A binder at this site has to reconcile two kinds of chemistry. The surface, on a tyrosine-specific protein phosphatase domain-containing protein from Ammoniphilus, combines a strand, a helix and nearby loops. Its nonpolar side chains lie among charges and backbone groups that are costly to bury without a partner. The binder is a nanobody, and both chains are numbered sequentially rather than by an antibody scheme. All structures and outcomes here are computed predictions, not measurements.

Target sequence: MDRVKYNTLIPARIYIGSENDAQDMVDIAQCDVIIDLREEATRPSFSSENSRWIHIPLKDHITGQEALVREAIRTVTELYHQDKKIGIHCASGVCRTATIAIGVLIELKICKKMKEALEFVEMSRKQTALHPSLKKTLQNLYK

Starting nanobody: EVQLVESGGGVVQPGGSLRLSCVASRIDISNNLMAWYRQTPGNQRDWLATILTDGYTAYADSVKGRFTVSRDNAKNTVYLQMNSLRPEDTALYYCRDLLNDYWGQGTLVTVSS

Here is the predicted structure of the unmutated complex.
């Protein structure tokens, strides 16, 4: 049995996964901050006295969310520059999580454009399935 | 020390309205993601509404159409306008600066005949 099902986006710095991975990102990856992208959630999917829950309520499969996506990407990049260890998840970790991961890779200048960043995220987490609605949202942000 | 102070809670009848305020001191919240939560006894805090730095707002399903979050950066203040209040809205209401992880101490809202 695999101990963890979250994946590494940036070693020792950024991890990505599903809502079921949140506790492992706290306990095993030792993330300081968990970015929860589930609009459907009102509470964290982990328990910890030391890890911060940051909720950015992104809807799955919906267009027109540029403001939320921009804020999530900005939040992750600011925390990254503060030397925080960050976990990012939505429900399944395949669409909303990938959307933010793509933007973060571009903003950190690890990838230059969306195609490269998507391939990077797919290599980190093979179940990645970016829906056209959130792909369009990213295209509007990174034309 | 940084403080977030909620006010505007009170007793109101069902169908009534209240406006909550969250005034920040010793931190400038104009560039911060801010949110409102509420808590009933014996339960975790529930997220209600978020306001982004550019004014974009998002709401939990339970309060959509009834609650409105806004901010006044000149007054370093975030508001929660609560309309069409119901008995289940009775709770302690908190504001939070998400990036710096500051919480207020809460303001009590009681909805009862």
């Amino acid at each position: 049995m695999d101990r963890v099902k979250y994946n590494t986006l940036i070693p020792a710095r950024i991890y990505i996964g599903s809502e079921n991975d949140a506790q492992d990102m706290v306990d095993i990856a030792q993330c300081d901050v968990i970015i929860d992208l589930r609009e459907e959630a009102t509470r964290p999917s982990f328990s910890s006295e030391n890890s911060r829950w940051i909720h950015i309520p992104l809807k799955d499969h919906i267009t027109g969310q540029e403001a939320l996506v921009r804020e999530a990407i900005r939040t992750v990049t600011e925390l990254y520059h503060q030397d925080k260890k960050i976990g990012i998840h939505c429900a399944s970790g395949v669409c909303r999580t990938a959307t933010i991961a793509i933007g973060v890779l571009i903003e950190l200048k690890i990838c230059k454009k969306m195609k490269e960043a998507l391939e990077f995220v797919e290599m980190s987490r093979k179940q990645t399935a970016l829906h056209p609605s959130l792909k369009k949202t990213l295209q509007n942000l990174y034309k | 020390e940084v403080q977030l102070v909620e006010s505007g809670g009170g007793v109101v009848q069902p169908g009534g309205s209240l406006r909550l305020s969250c005034v920040a001191s010793r931190i400038d919240i104009s560039n911060n993601l801010m949110a409102w939560y509420r808590q009933t006894p014996g339960n975790q805090r529930d997220w209600l509404a978020t306001i982004l730095t550019d004014g974009y707002t998002a709401y939990a399903d339970s309060v959509k159409g009834r609650f409105t979050v806004s901010r006044d950066n000149a007054k370093n203040t975030v508001y929660l306008q609560m309309n069409s209040l119901r008995p289940e809205d009775t709770a302690l209401y908190y504001c939070r600066d998400l990036l710096n992880d500051y919480w207020g101490q809460g303001t009590l809202v009681t909805v009862s005949s």

The first trial makes three swaps in the binder, Y56->V + L98->E + D101->W. In CDR2, Y56 rests against target A67 and L68, while in CDR3, L98 grazes target R52, I54 and H55, and D101 lies against R52. Together the swaps make predicted binding stronger, and this design becomes the current lead. V56 keeps the contact with target A67, E98 lightly touches the strand, and W101 covers target S51 and R52. Binder D46 also settles against target T42, while binder L99 leaves target L79. The broad indole may help, but this trial cannot apportion credit.

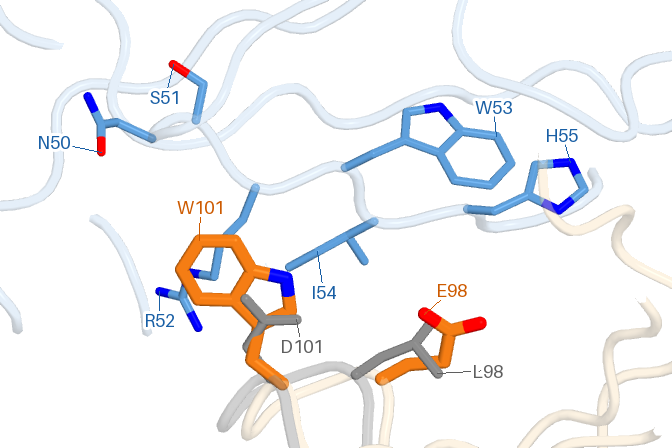
D101->W and L98->E beside target N50 to H55, with old side chains gray, new ones orange and target residues blue. Dashes in these pictures mark polar contacts in a single prediction; the description keeps to bonds found in a majority of the models.

The next trial, V56->D, replaces the valine that touches target A67. With this swap, predicted binding goes down. The aspartate hardly reaches A67, and binder D46 loses its hydrogen bond and packing with target T42. A charge is probably a poor match for this nonpolar patch of helix.

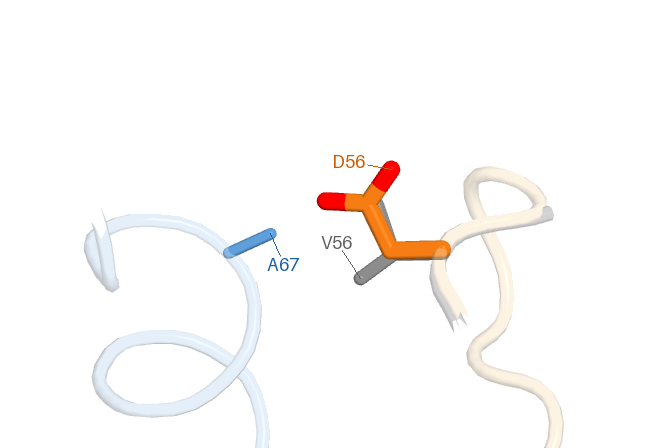
V56->D beside target A67.

E98->L restores the original leucine where glutamate skims target W53, I54 and H55. For this variant, the modelled interface binds far worse. Leucine nestles against target I54, I56 and T75, but binder R96 loses its hydrogen bond to the backbone of target W53. Added nonpolar contact apparently cannot replace a favorable polar arrangement along the strand, and the reversal shows that E98 matters in its own right.

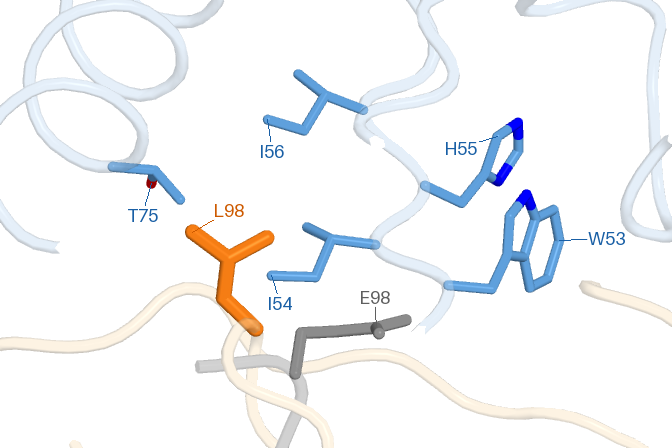
E98->L with target W53, I54, H55, I56 and T75.

N32->S alters a CDR1 residue with no consistent target contact. The swap helps predicted binding and is carried forward. Serine makes no lasting contact either, but binder E98 now hydrogen-bonds to the backbone of target H55, and binder L99 meets target I54. The benefit is probably indirect, with the smaller residue letting CDR3 sit more favorably.

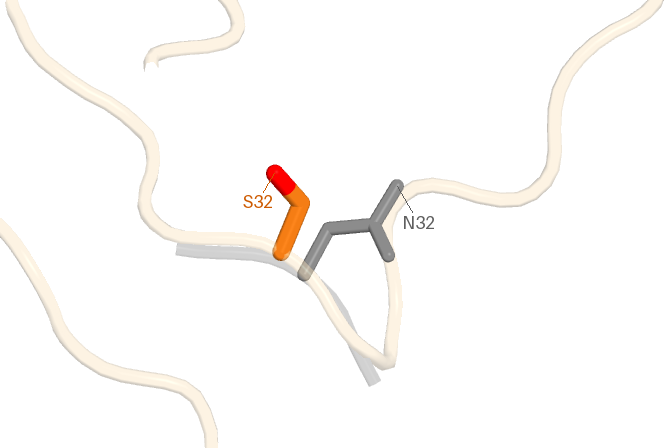
N32->S, with no target residue near enough to draw.

E98->T replaces the glutamate that now bonds to the backbone of target H55. Predicted engagement of the target wanes. Threonine leans on target I54 instead, and is probably too short to reproduce the hydrogen bond.

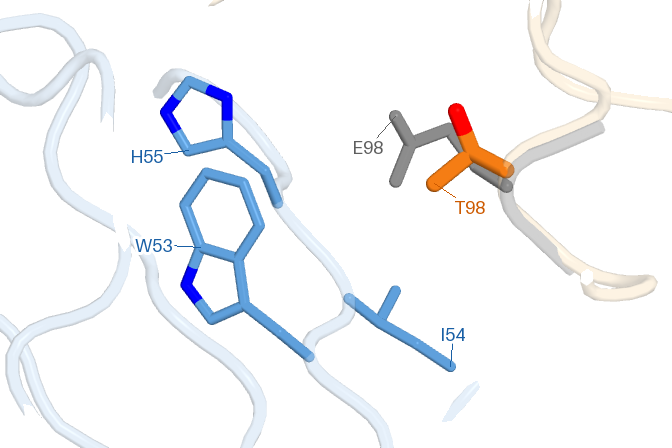
E98->T with target W53, I54 and H55.

In CDR2, T50->I changes a residue that only brushes target P57. It makes predicted binding much weaker. Isoleucine presses on P57 and binder L52 gains contact with target E71, but binder A58 loses P57 and binder E98 loses its bond to target H55. The extra bulk may shift the binder, trading established contacts for new ones.

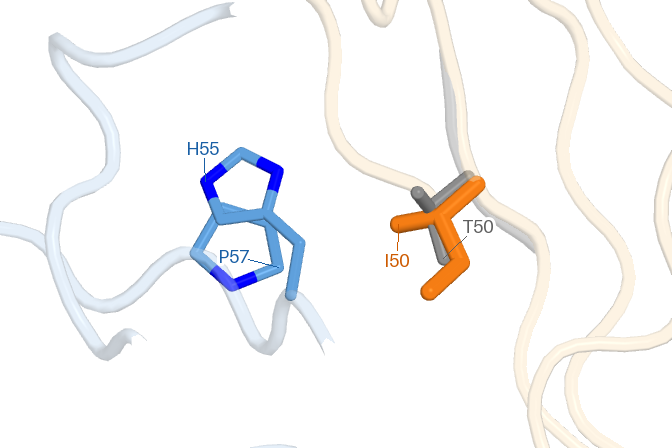
T50->I beside target H55 and P57.

E98->Y puts a phenol in place of the carboxylate bonded to target H55. With this swap, predicted binding drops sharply. The binder can no longer be placed reliably on the target, so no new contacts can be assigned. Loss of the carboxylate and added bulk are both plausible causes.

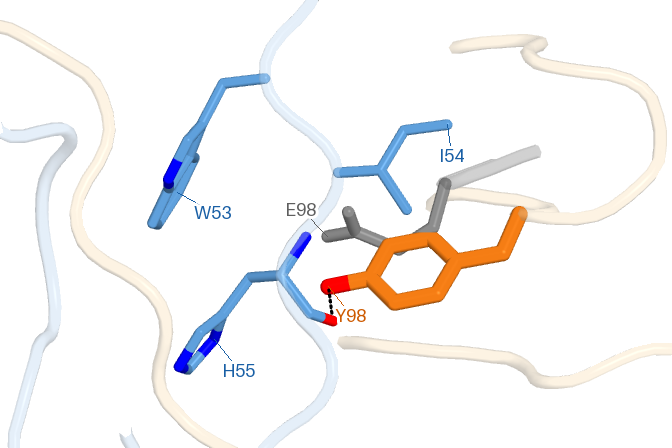
E98->Y with target W53, I54 and H55.

N31->P changes a CDR1 residue in marginal contact with target R74. The modelled interface binds about as well as before, so the current lead keeps N31. The backbone of P31 accepts a hydrogen bond from R74, but that contact brings no evident net gain.

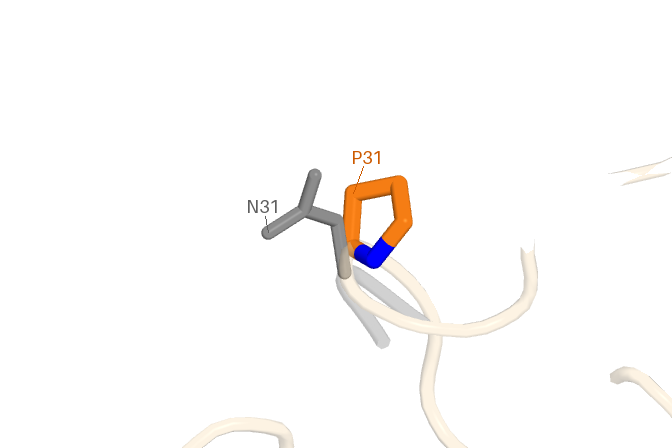
N31->P, with no target residue near enough to draw.

V56->T introduces a hydroxyl where valine meets target A67. It neither helps nor hurts predicted binding appreciably, and valine stays. Threonine preserves the contact, although binder L99 slips off target I54. Its similar branched shape and lack of charge may explain why it is tolerated where aspartate is not.

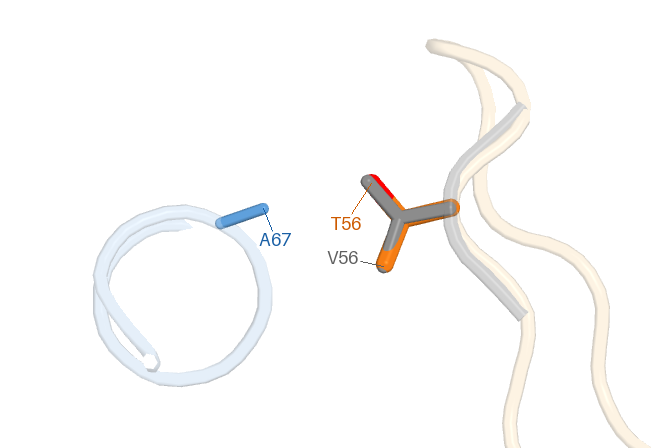
V56->T beside target A67.

E98->W substitutes an indole for the side chain that bonds to target H55. Predicted engagement falls steeply, and no dependable bound arrangement emerges. As with tyrosine, a large ring seems unable to stand in for a flexible hydrogen-bond acceptor.

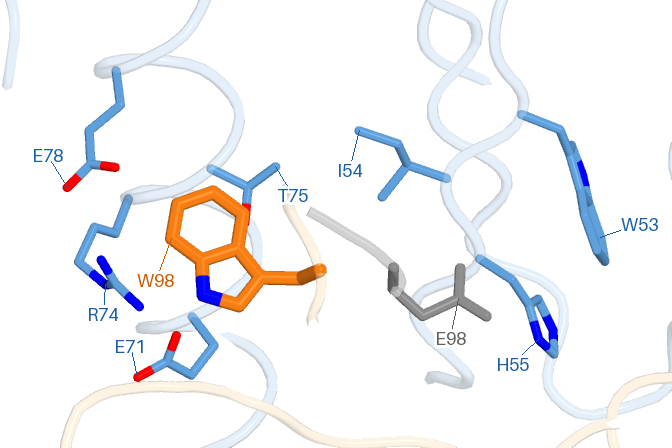
E98->W with target W53 to H55, E71, R74, T75 and E78.

T50->S + Y59->I + E98->F changes binder residues that respectively graze target P57, graze target E39 and bond to the backbone of target H55. The combination makes predicted binding far weaker, leaving the binder's position uncertain. Phenylalanine is a reasonable suspect given the other aromatics at 98, but the three effects cannot be separated.

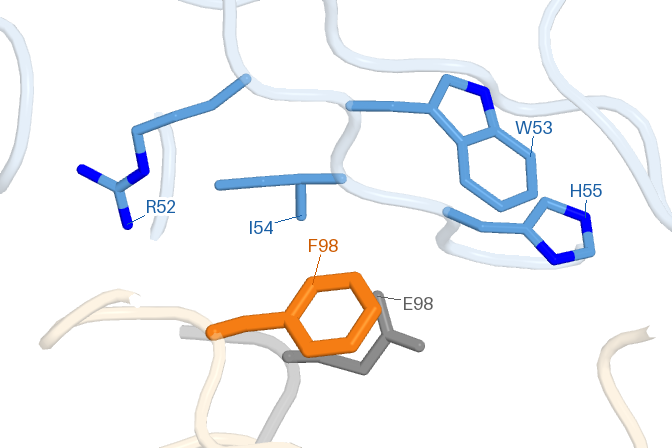
The E98->F swap with target R52, W53, I54 and H55.

N100->D places a negative charge on a CDR3 residue that lightly touches target R52. With this swap, predicted binding goes down. Aspartate forms no salt bridge with the arginine, nor any stable target contact, and binder L99 loses target I54. The same loss is tolerated with V56->T, so the contacts do not clearly explain the result.

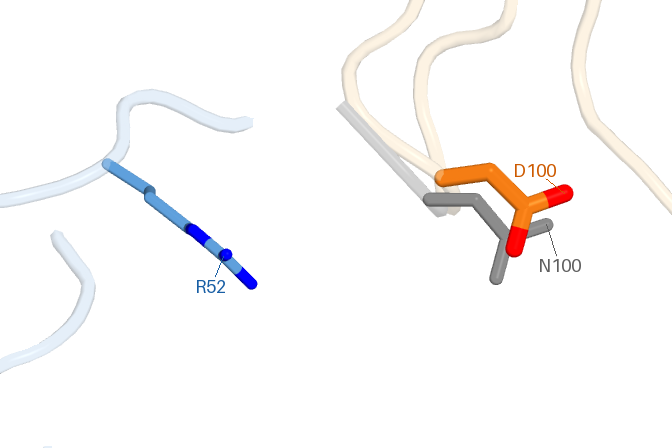
N100->D beside target R52.

R96->K exchanges one cation for another at the CDR3 position that hydrogen-bonds to the backbone of target W53. The modelled interface binds better, and the variant becomes the current lead. Lysine keeps the bond, the backbone of binder N31 bonds to target R74, and binder T50 closes on target P57, although binder L99 releases target I54. The smaller charged group may let the surfaces fit more closely.

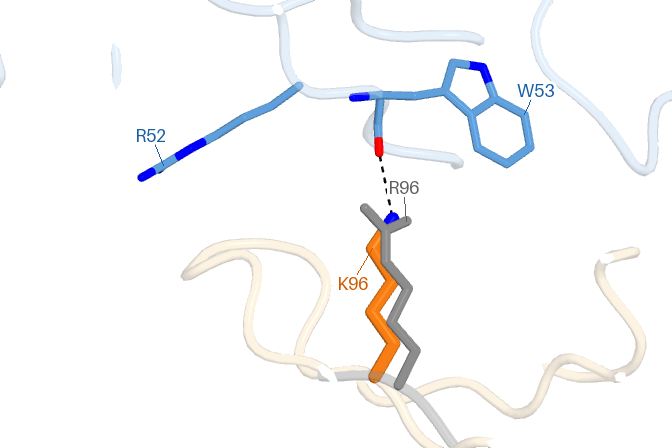
R96->K with target R52 and W53.

D28->T removes a CDR1 charge that has no regular partner on the target. Predicted engagement persists essentially unchanged, and the swap is not kept. Threonine also finds no partner, consistent with a position outside the interface.

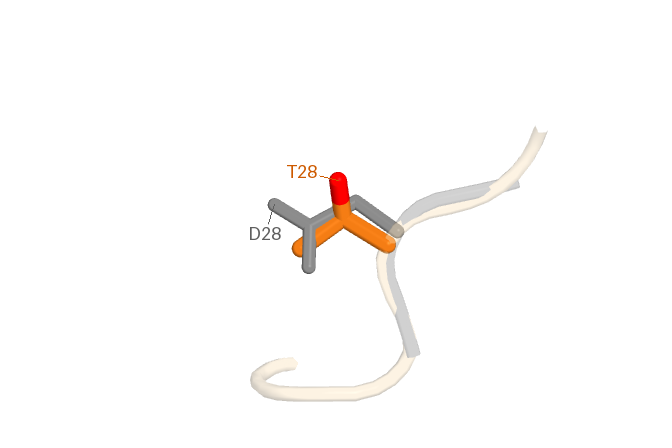
D28->T, with no target residue near enough to draw.

E98->K reverses the charge of the residue bonded to the backbone of target H55. It makes predicted binding much weaker, and the complex has no trustworthy geometry. Lysine is long and flexible but cannot accept a hydrogen bond with its charged amine, and it may also repel binder K96.

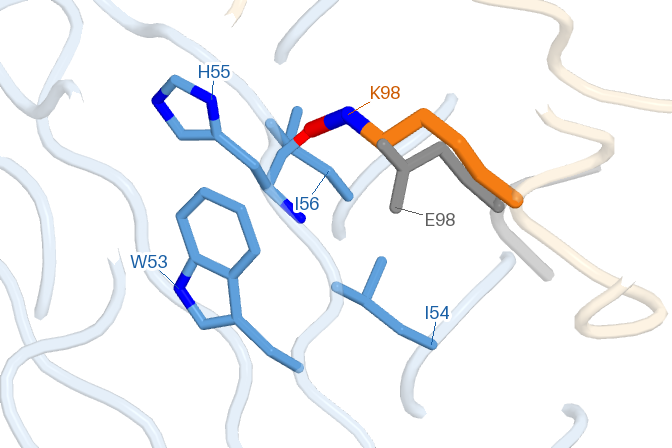
E98->K with target W53, I54, H55 and I56.

W101->Q replaces the indole lying against target R52 and W53. With this swap, predicted binding declines, so tryptophan stays. Glutamine still touches R52 and adds a hydrogen bond to the backbone of W53, but gives up the packing against that residue. A broad aromatic surface appears to be worth more here than the extra bond.

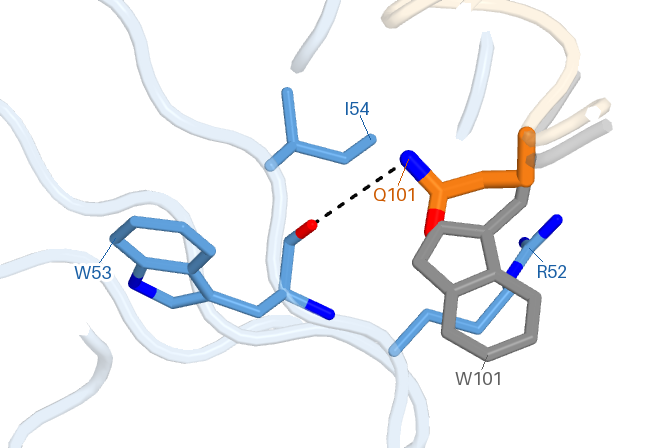
W101->Q with target R52, W53 and I54.

The best design overall carries N32->S + Y56->V + R96->K + L98->E + D101->W. It is predicted to bind far better than the starting nanobody, and its interface is modelled with confidence.

Final nanobody: EVQLVESGGGVVQPGGSLRLSCVASRIDISNSLMAWYRQTPGNQRDWLATILTDGVTAYADSVKGRFTVSRDNAKNTVYLQMNSLRPEDTALYYCKDELNWYWGQGTLVTVSS

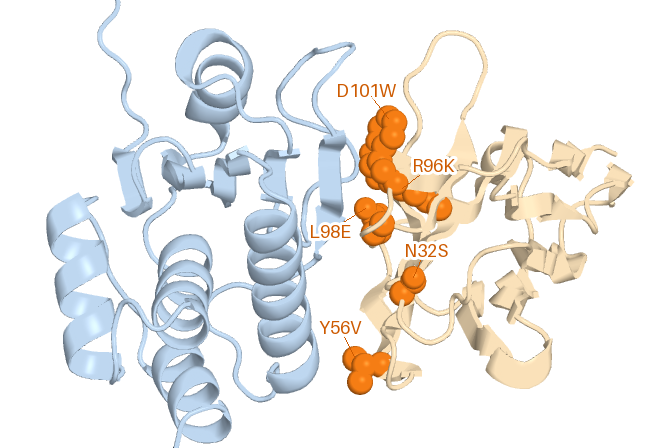
The final complex, with the target pale blue, the binder pale orange and side chains that differ from the start as orange spheres.

The predictions favor a binder that meets the backbone of the target's strand with long polar side chains: lysine at 96 to donate a hydrogen bond to target W53, and glutamate at 98 to accept one from target H55. Aromatic packing flanks these bonds, with binder W101 on target R52 and W53 and binder Y37 on W53. Serine at binder position 32 appears to support this arrangement indirectly.

Along the target's helix, a small uncharged residue at binder position 56, valine or threonine, suits target A67, while binder L33, L52 and L99 supply further packing. On the loops, binder D46 forms a salt bridge with target R43, and binder W47 lies against target T42, H55 and P57. The roles of these leucines and of Y37, D46 and W47 rest on modelled contacts alone, since none is swapped.

In the binder, the predictions disfavor aspartate at 56 or 100, the bulk of isoleucine at 50, and glutamine in place of the indole at 101. Most consistently, they disfavor replacing E98, especially with a hydrophobic, aromatic or positively charged side chain.